Designing a helical minibinder for a Spirochaetota HPr domain

The binding site on this HPr domain-containing protein from Spirochaetota posed a problem of mixed chemistry. Valine and leucine side chains lay beside histidines, arginines and exposed backbone, so a binder had to cover nonpolar surface while accommodating groups that need polar partners. All structures and binding effects described here were inferred by computation, and none was observed experimentally.

Target sequence: MVRKKAVIKNKAGIHVRPTGVIINSVKNINASIVVRAKGMESDLKDHVSLLAMGLLQGDTVEIIVSGDNEEEVGEKIKELFEKKYDFPPRSEVQP

Starting design, a 74-residue minibinder: PSAKELLEELAPVAKRFMELMKEAGSKDAINMAKTALEQLQEMYKTGSVSEAKLMELIRRVKKQIKADIEMYLQ

This is the structural model for those sequences.
Amino acid sequence: MVRKKAVIKNKAGIHVRPTGVIINSVKNINASIVVRAKGMESDLKDHVSLLAMGLLQGDTVEIIVSGDNEEEVGEKIKELFEKKYDFPPRSEVQP
Amino acid sequence: PSAKELLEELAPVAKRFMELMKEAGSKDAINMAKTALEQLQEMYKTGSVSEAKLMELIRRVKKQIKADIEMYLQ
């Protein structure tokens, strides 16, 4: 069993599009996955439970993985939650 | 508002998002929104969570879908 922490970096948080990316990225992993934040939890198999967490930039997520390649799986999930999914504002792209 | 009324309000918002994601070519976003709506409807049908909890979940999901719509349309 491994425990890791992630801090949400996406400016708009983990909204519909990032939720879909995360669920799809882990759906074929054979390890037991639980994430916890804000007194809620999700096993990343239930779209509503993850989306309803309302994870915002700066929120901390606890990641708990047990099973095959648990250290690598835990690190992958941490990266998925810390990824920046949104496009940068147009003012930043063209100064 | 009741949980049923909130679900009825969520459905057209989710449908609008799915139509926009079809234009964007994002099957994953369509499937996610559809699955989330179906899961909430099942919770309502089965009573697997309290009405207060279900209403909270619906409001959170609706808020997130509306935020995605707004970001796409900017």

The starting design met the target mainly through its second and third helices. Binder L40, M43 and L57 gathered around target V48, binder M32 reached across from target V16 to L51, and binder Q39, R60 and D68 supplied hydrogen bonds. Each change was made to the binder and compared with the reference, meaning the best design up to that point.

A36Y was predicted to weaken binding. A36, in helix 2, had only grazed target V48, and the tyrosine design could not be placed confidently on the target. The ring may have been too large for the space between the two proteins.

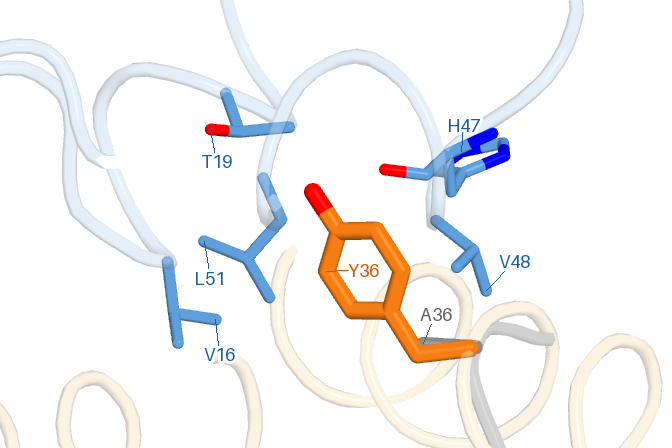
A36Y laid onto the reference pose near target V16, H47, V48 and L51, with the old side chain gray, the new one orange and target residues blue. Each close-up shows one of several predicted models, with close polar atoms joined by dashes; only those that persist from model to model count as bonds in the text.

D68P left predicted affinity about the same. In helix 3, D68 had hydrogen-bonded to target H15 and to the backbone of V16 and R17, while resting against H15 and V16. Proline kept only the packing against H15. Binder M71 left H15 and picked up target K11, and binder Y72 reached target P89, which may have offset the lost bonds.

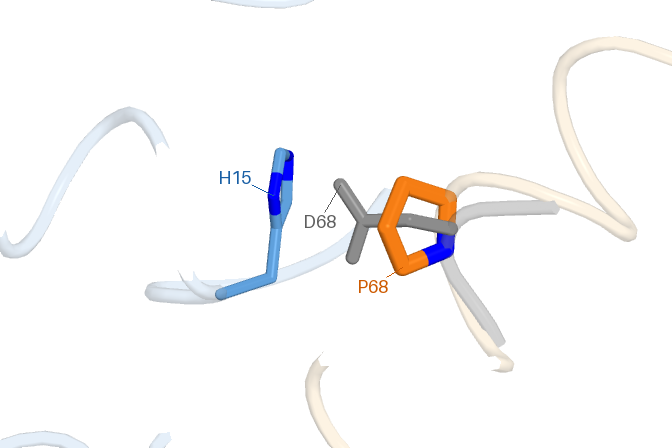
D68P beside target H15, with the old binder laid onto the new pose.

For T46S, the predicted effect was neutral. Neither threonine nor serine at this helix 2 position made a steady contact with the target, so the lost methyl group probably mattered little.

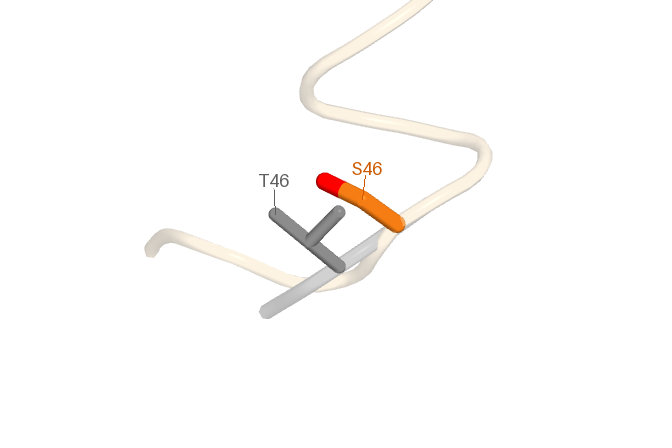
T46S, with no target residue near enough to be drawn.

With D68F, the design was expected to bind about as well as the reference. Phenylalanine gave up the aspartate's hydrogen bonds and lay against target A12, H15 and D86. Elsewhere, binder S26 met target F87 and binder D28 formed a salt bridge with target R17, but binder M71 lost H15 and binder R16 came close to the like charge of target R90. These gains and losses may have cancelled.

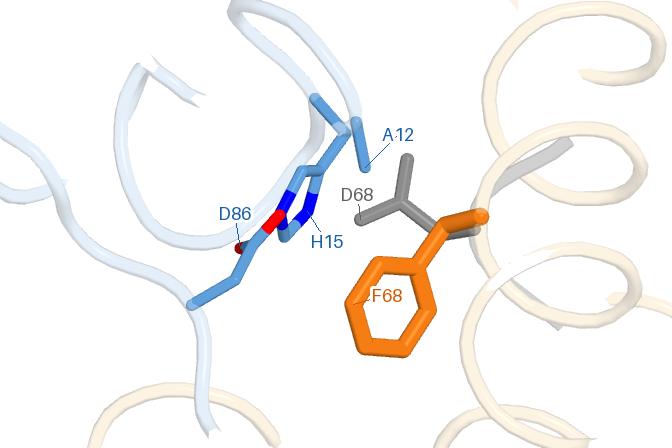
D68F with target A12, H15 and D86, the old binder laid onto the new pose.

D68L was predicted to destabilize the complex. Leucine is close to aspartate in shape but cannot accept hydrogen bonds from target H15 or the backbone after it, and no reliable pose emerged. Lost bonds could not be the whole explanation, since proline and phenylalanine lacked them too.

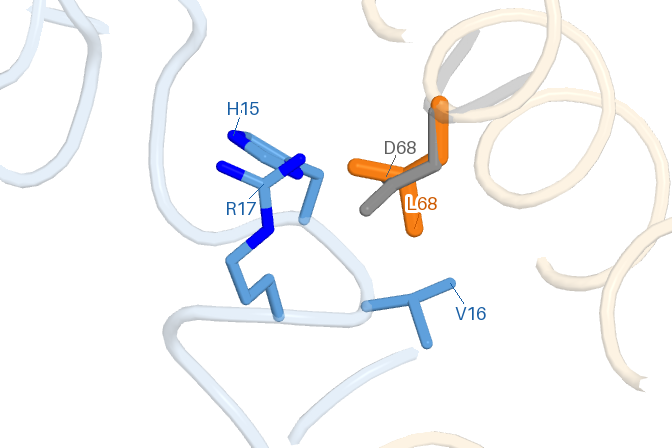
D68L laid onto the reference pose beside target H15, V16 and R17.

F17Y made no clear difference to predicted binding. This helix 1 residue leaned on target V16 with either ring, and the added hydroxyl found no partner on the target.

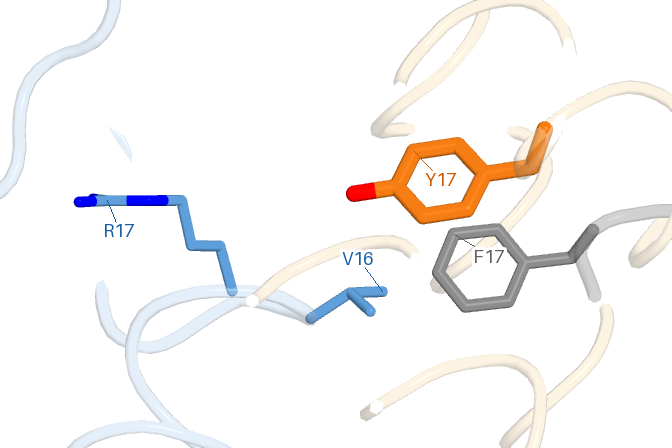
F17Y near target V16 and R17.

Predicted affinity was lower with A29Y. The helix 2 alanine had made only glancing contact with target V16, and the model could not settle on a pose for the tyrosine design. As at position 36, a light contact apparently did not mean there was room for a ring.

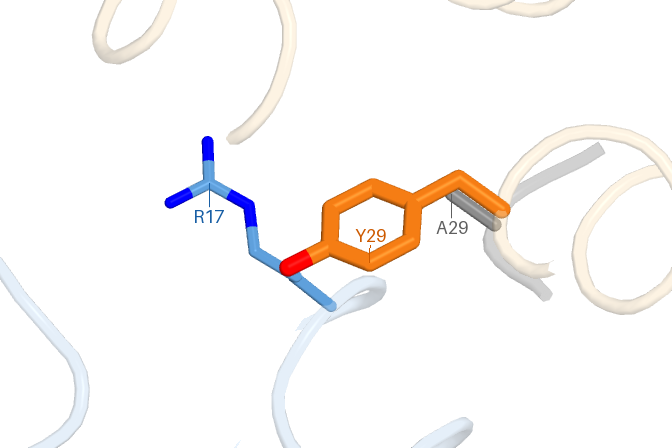
A29Y laid onto the reference pose next to target R17.

D68V was expected to give a weaker binder. Valine offered nothing to the polar groups of target H15, V16 and R17 that aspartate had engaged, and its branching near the backbone is generally unfavorable in a helix. The pose was too uncertain to show whether either mattered.

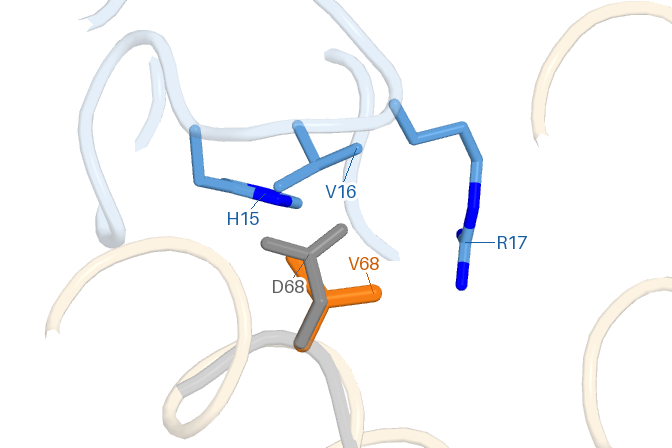
D68V laid onto the reference pose, with target H15, V16 and R17.

T35D was predicted neither to strengthen nor to weaken binding appreciably. Aspartate sat against target H47 from helix 2, as threonine had, while binder M71 lost its contact with target H15. The new charge was tolerated but formed no salt bridge.

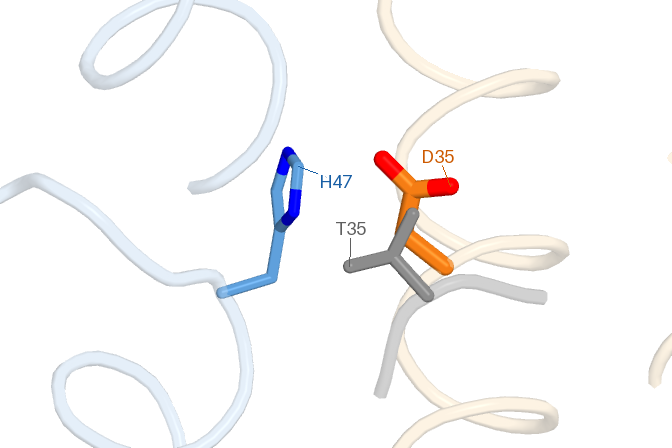
T35D next to target H47.

The predicted effect of D68I was negative. Isoleucine, branched and nonpolar like valine, could not reproduce the aspartate's bonds around target H15, and the placement of the binder again became uncertain.

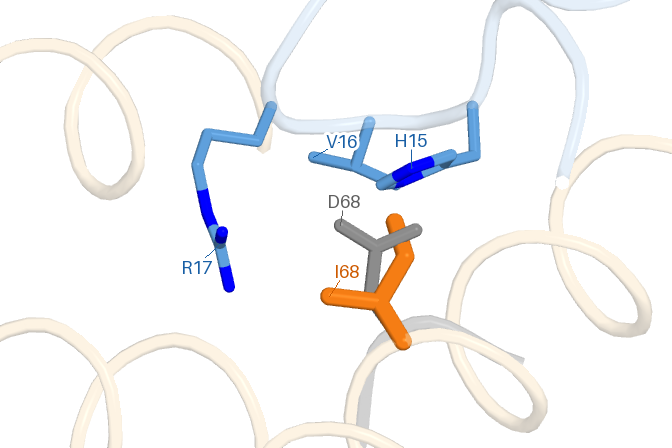
D68I laid onto the reference pose near target H15, V16 and R17.

D68M lowered predicted affinity. Methionine can bend to fit many surfaces, but it is a poor substitute for a carboxylate facing histidine and backbone amides. This design gave no dependable pose from which to read new contacts.

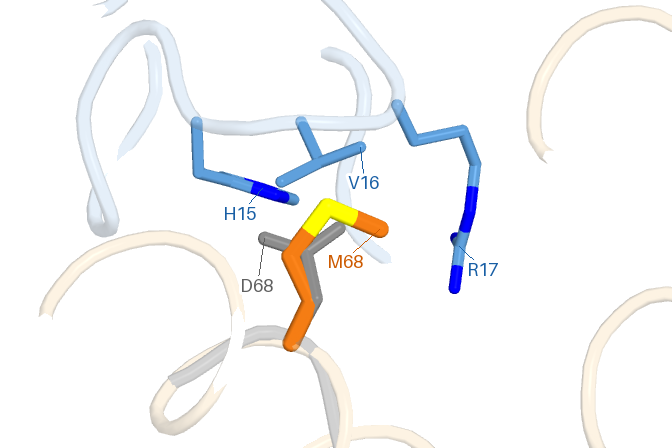
D68M laid onto the reference pose, alongside target H15, V16 and R17.

D68Y was predicted to weaken binding. The aspartate's contacts with target H15, V16 and R17 gave way to an uncertain pose, although tyrosine differs from the tolerated phenylalanine by only a hydroxyl. The contacts did not explain why proline and phenylalanine had been accepted at this position when the other replacements were not.

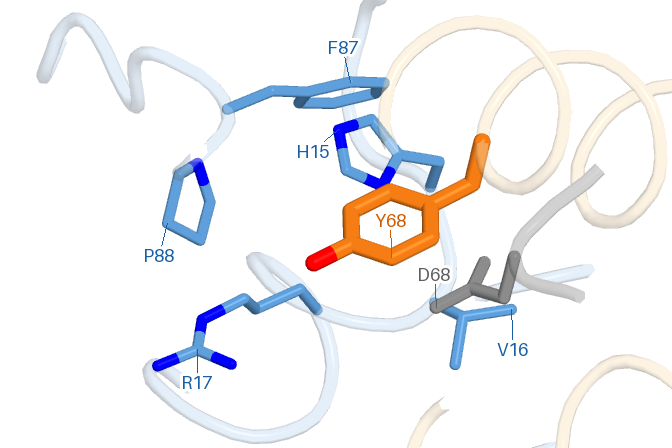
D68Y with target H15, V16, R17, F87 and P88.

L40H was predicted to destabilize the complex. L40, in helix 2, had been part of the nonpolar cluster around target V48, and the histidine design could not be docked with confidence. A polar, rigid imidazole was probably a poor match for the valine's methyl groups.

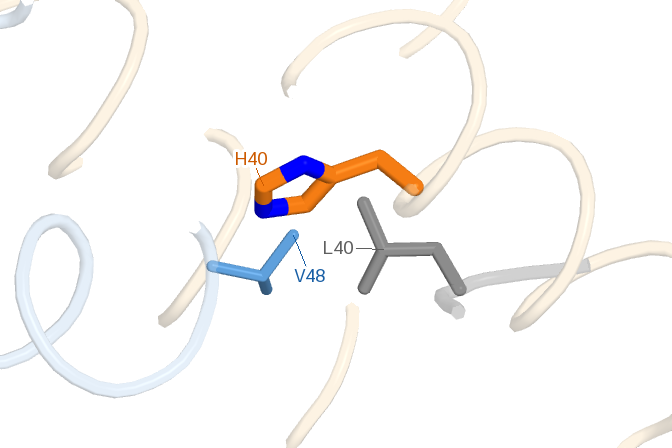
L40H beside target V48.

With D28N, predicted affinity was far higher, and this design became the reference. In helix 2, aspartate had just brushed target N24, whereas asparagine lightly touched G20, V21 and N24. Elsewhere, binder D68 gained a salt bridge with target R17, binder Q39 came against target H47, and binder Y72 reached target P89.

The contacts of N28 itself were modest for so large an effect. One possible reading was that a neutral amide is easier than a carboxylate to strip of water beside this uncharged stretch of target helix. Removing the charge may also have left target R17 freer to pair with binder D68.

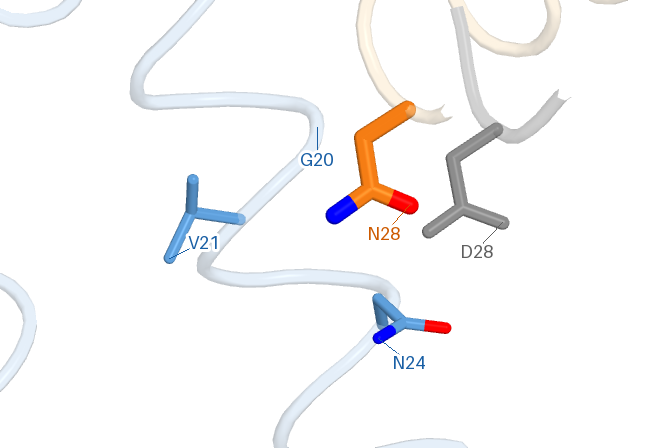
D28N facing target G20, V21 and N24.

M32A was predicted to strengthen binding, and it joined D28N in the reference. The helix 2 methionine had touched target V16, T19, G20, H47 and L51, while alanine touched only H47. Binder Q39 also lost its packing against H47. Contacts alone therefore did not account for the gain. The long side chain may have crowded the middle of the interface, with alanine allowing a more relaxed fit.

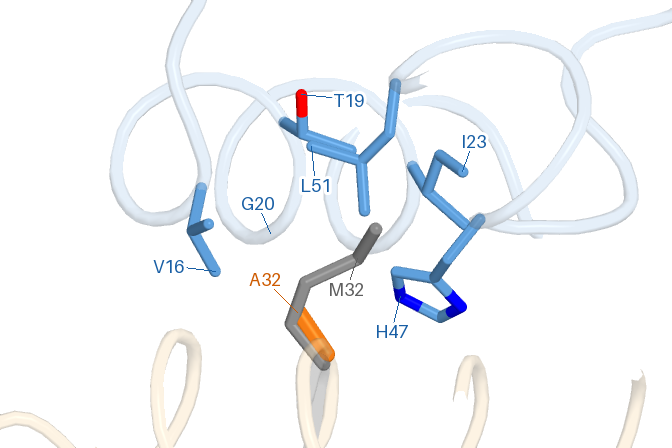
M32A among target V16, T19, G20, I23, H47 and L51.

F17Y, made this time on the D28N+M32A reference, was predicted to stabilize the complex and was carried forward. Tyrosine rested on target V16 just as phenylalanine had, and binder D68 lost its hydrogen bonds to the backbone of target V16 and R17. Neither detail explained the improvement. Since the same change had been neutral in the starting design, its value appeared to depend on one or both of the intervening changes.

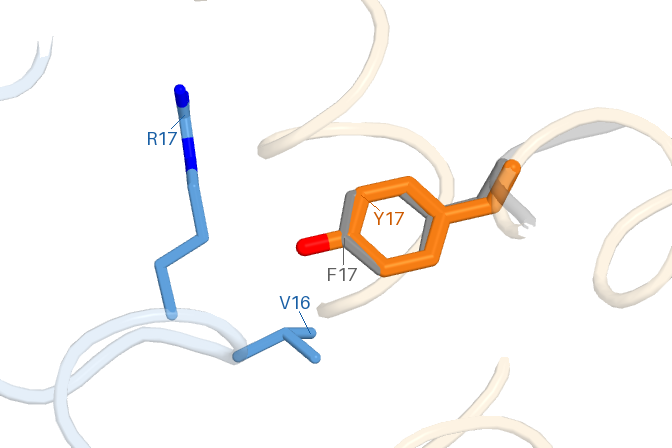
F17Y in the D28N+M32A design, near target V16 and R17.

N28T was expected to make a weaker binder, so asparagine was retained. N28 by then sat against target G20 and N24, whereas threonine lay against R17, G20 and V21 and no longer reached N24. Binder A32 moved from target H47 to V16, binder M43 gained target V48, and binder D68 recovered its bond to the V16 backbone. However, binder M21 lost target R17 and binder E23 lost target R90. Being uncharged was evidently not enough at position 28, where the amide's shape and reach toward N24 may also have mattered.

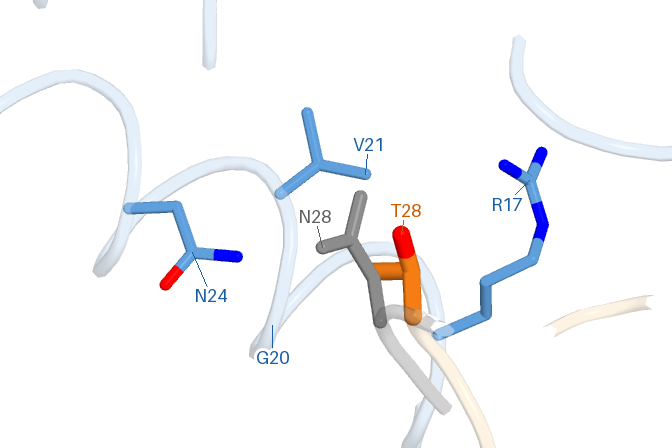
N28T with target R17, G20, V21 and N24.

The best design overall was F17Y+D28N+M32A. It was expected to be a far stronger binder than the starting design, and its interface was modelled with confidence.

Final sequence: PSAKELLEELAPVAKRYMELMKEAGSKNAINAAKTALEQLQEMYKTGSVSEAKLMELIRRVKKQIKADIEMYLQ

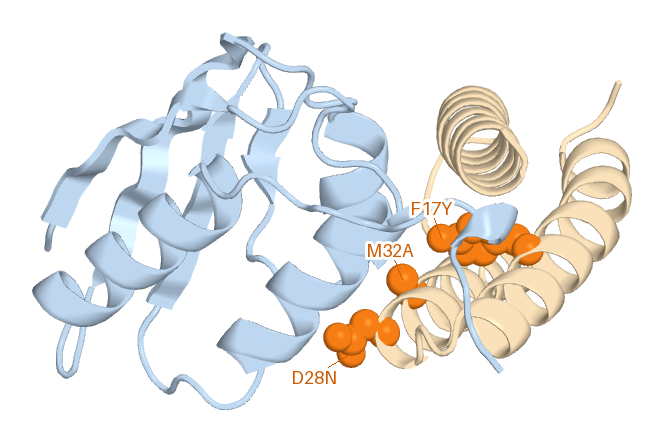
The final complex, with the target pale blue, the binder pale orange and the side chains that differ from the start as orange spheres.

In the final model, the interface rested on nonpolar patches bordered by polar anchors. Binder L40 and L57 covered target V48, and binder Y17 covered target V16. Binder Q39 hydrogen-bonded to the backbone of target H47 and V48, Q64 to that of L51, and R60 to that of A52. Binder D68 bonded to target H15 and formed a salt bridge with R17. At the edge, binder E23, Y72 and L73 held target R90, E23 through another salt bridge. Many of these positions were never varied, so their importance was inferred from contacts alone.

The predictions favored asparagine at binder position 28, facing target G20 and N24, over both aspartate and threonine. They favored small side chains at 29, 32 and 36, a nonpolar leucine at 40, and tyrosine at 17 once N28 and A32 were present. No replacement improved on aspartate at 68, although proline and phenylalanine roughly matched it in the starting design. Position 35 tolerated aspartate, and position 46 tolerated serine. The changes to avoid, by these predictions, were bulky rings at 29 or 36, histidine at 40 against target V48, and leucine, valine, isoleucine, methionine or tyrosine at 68.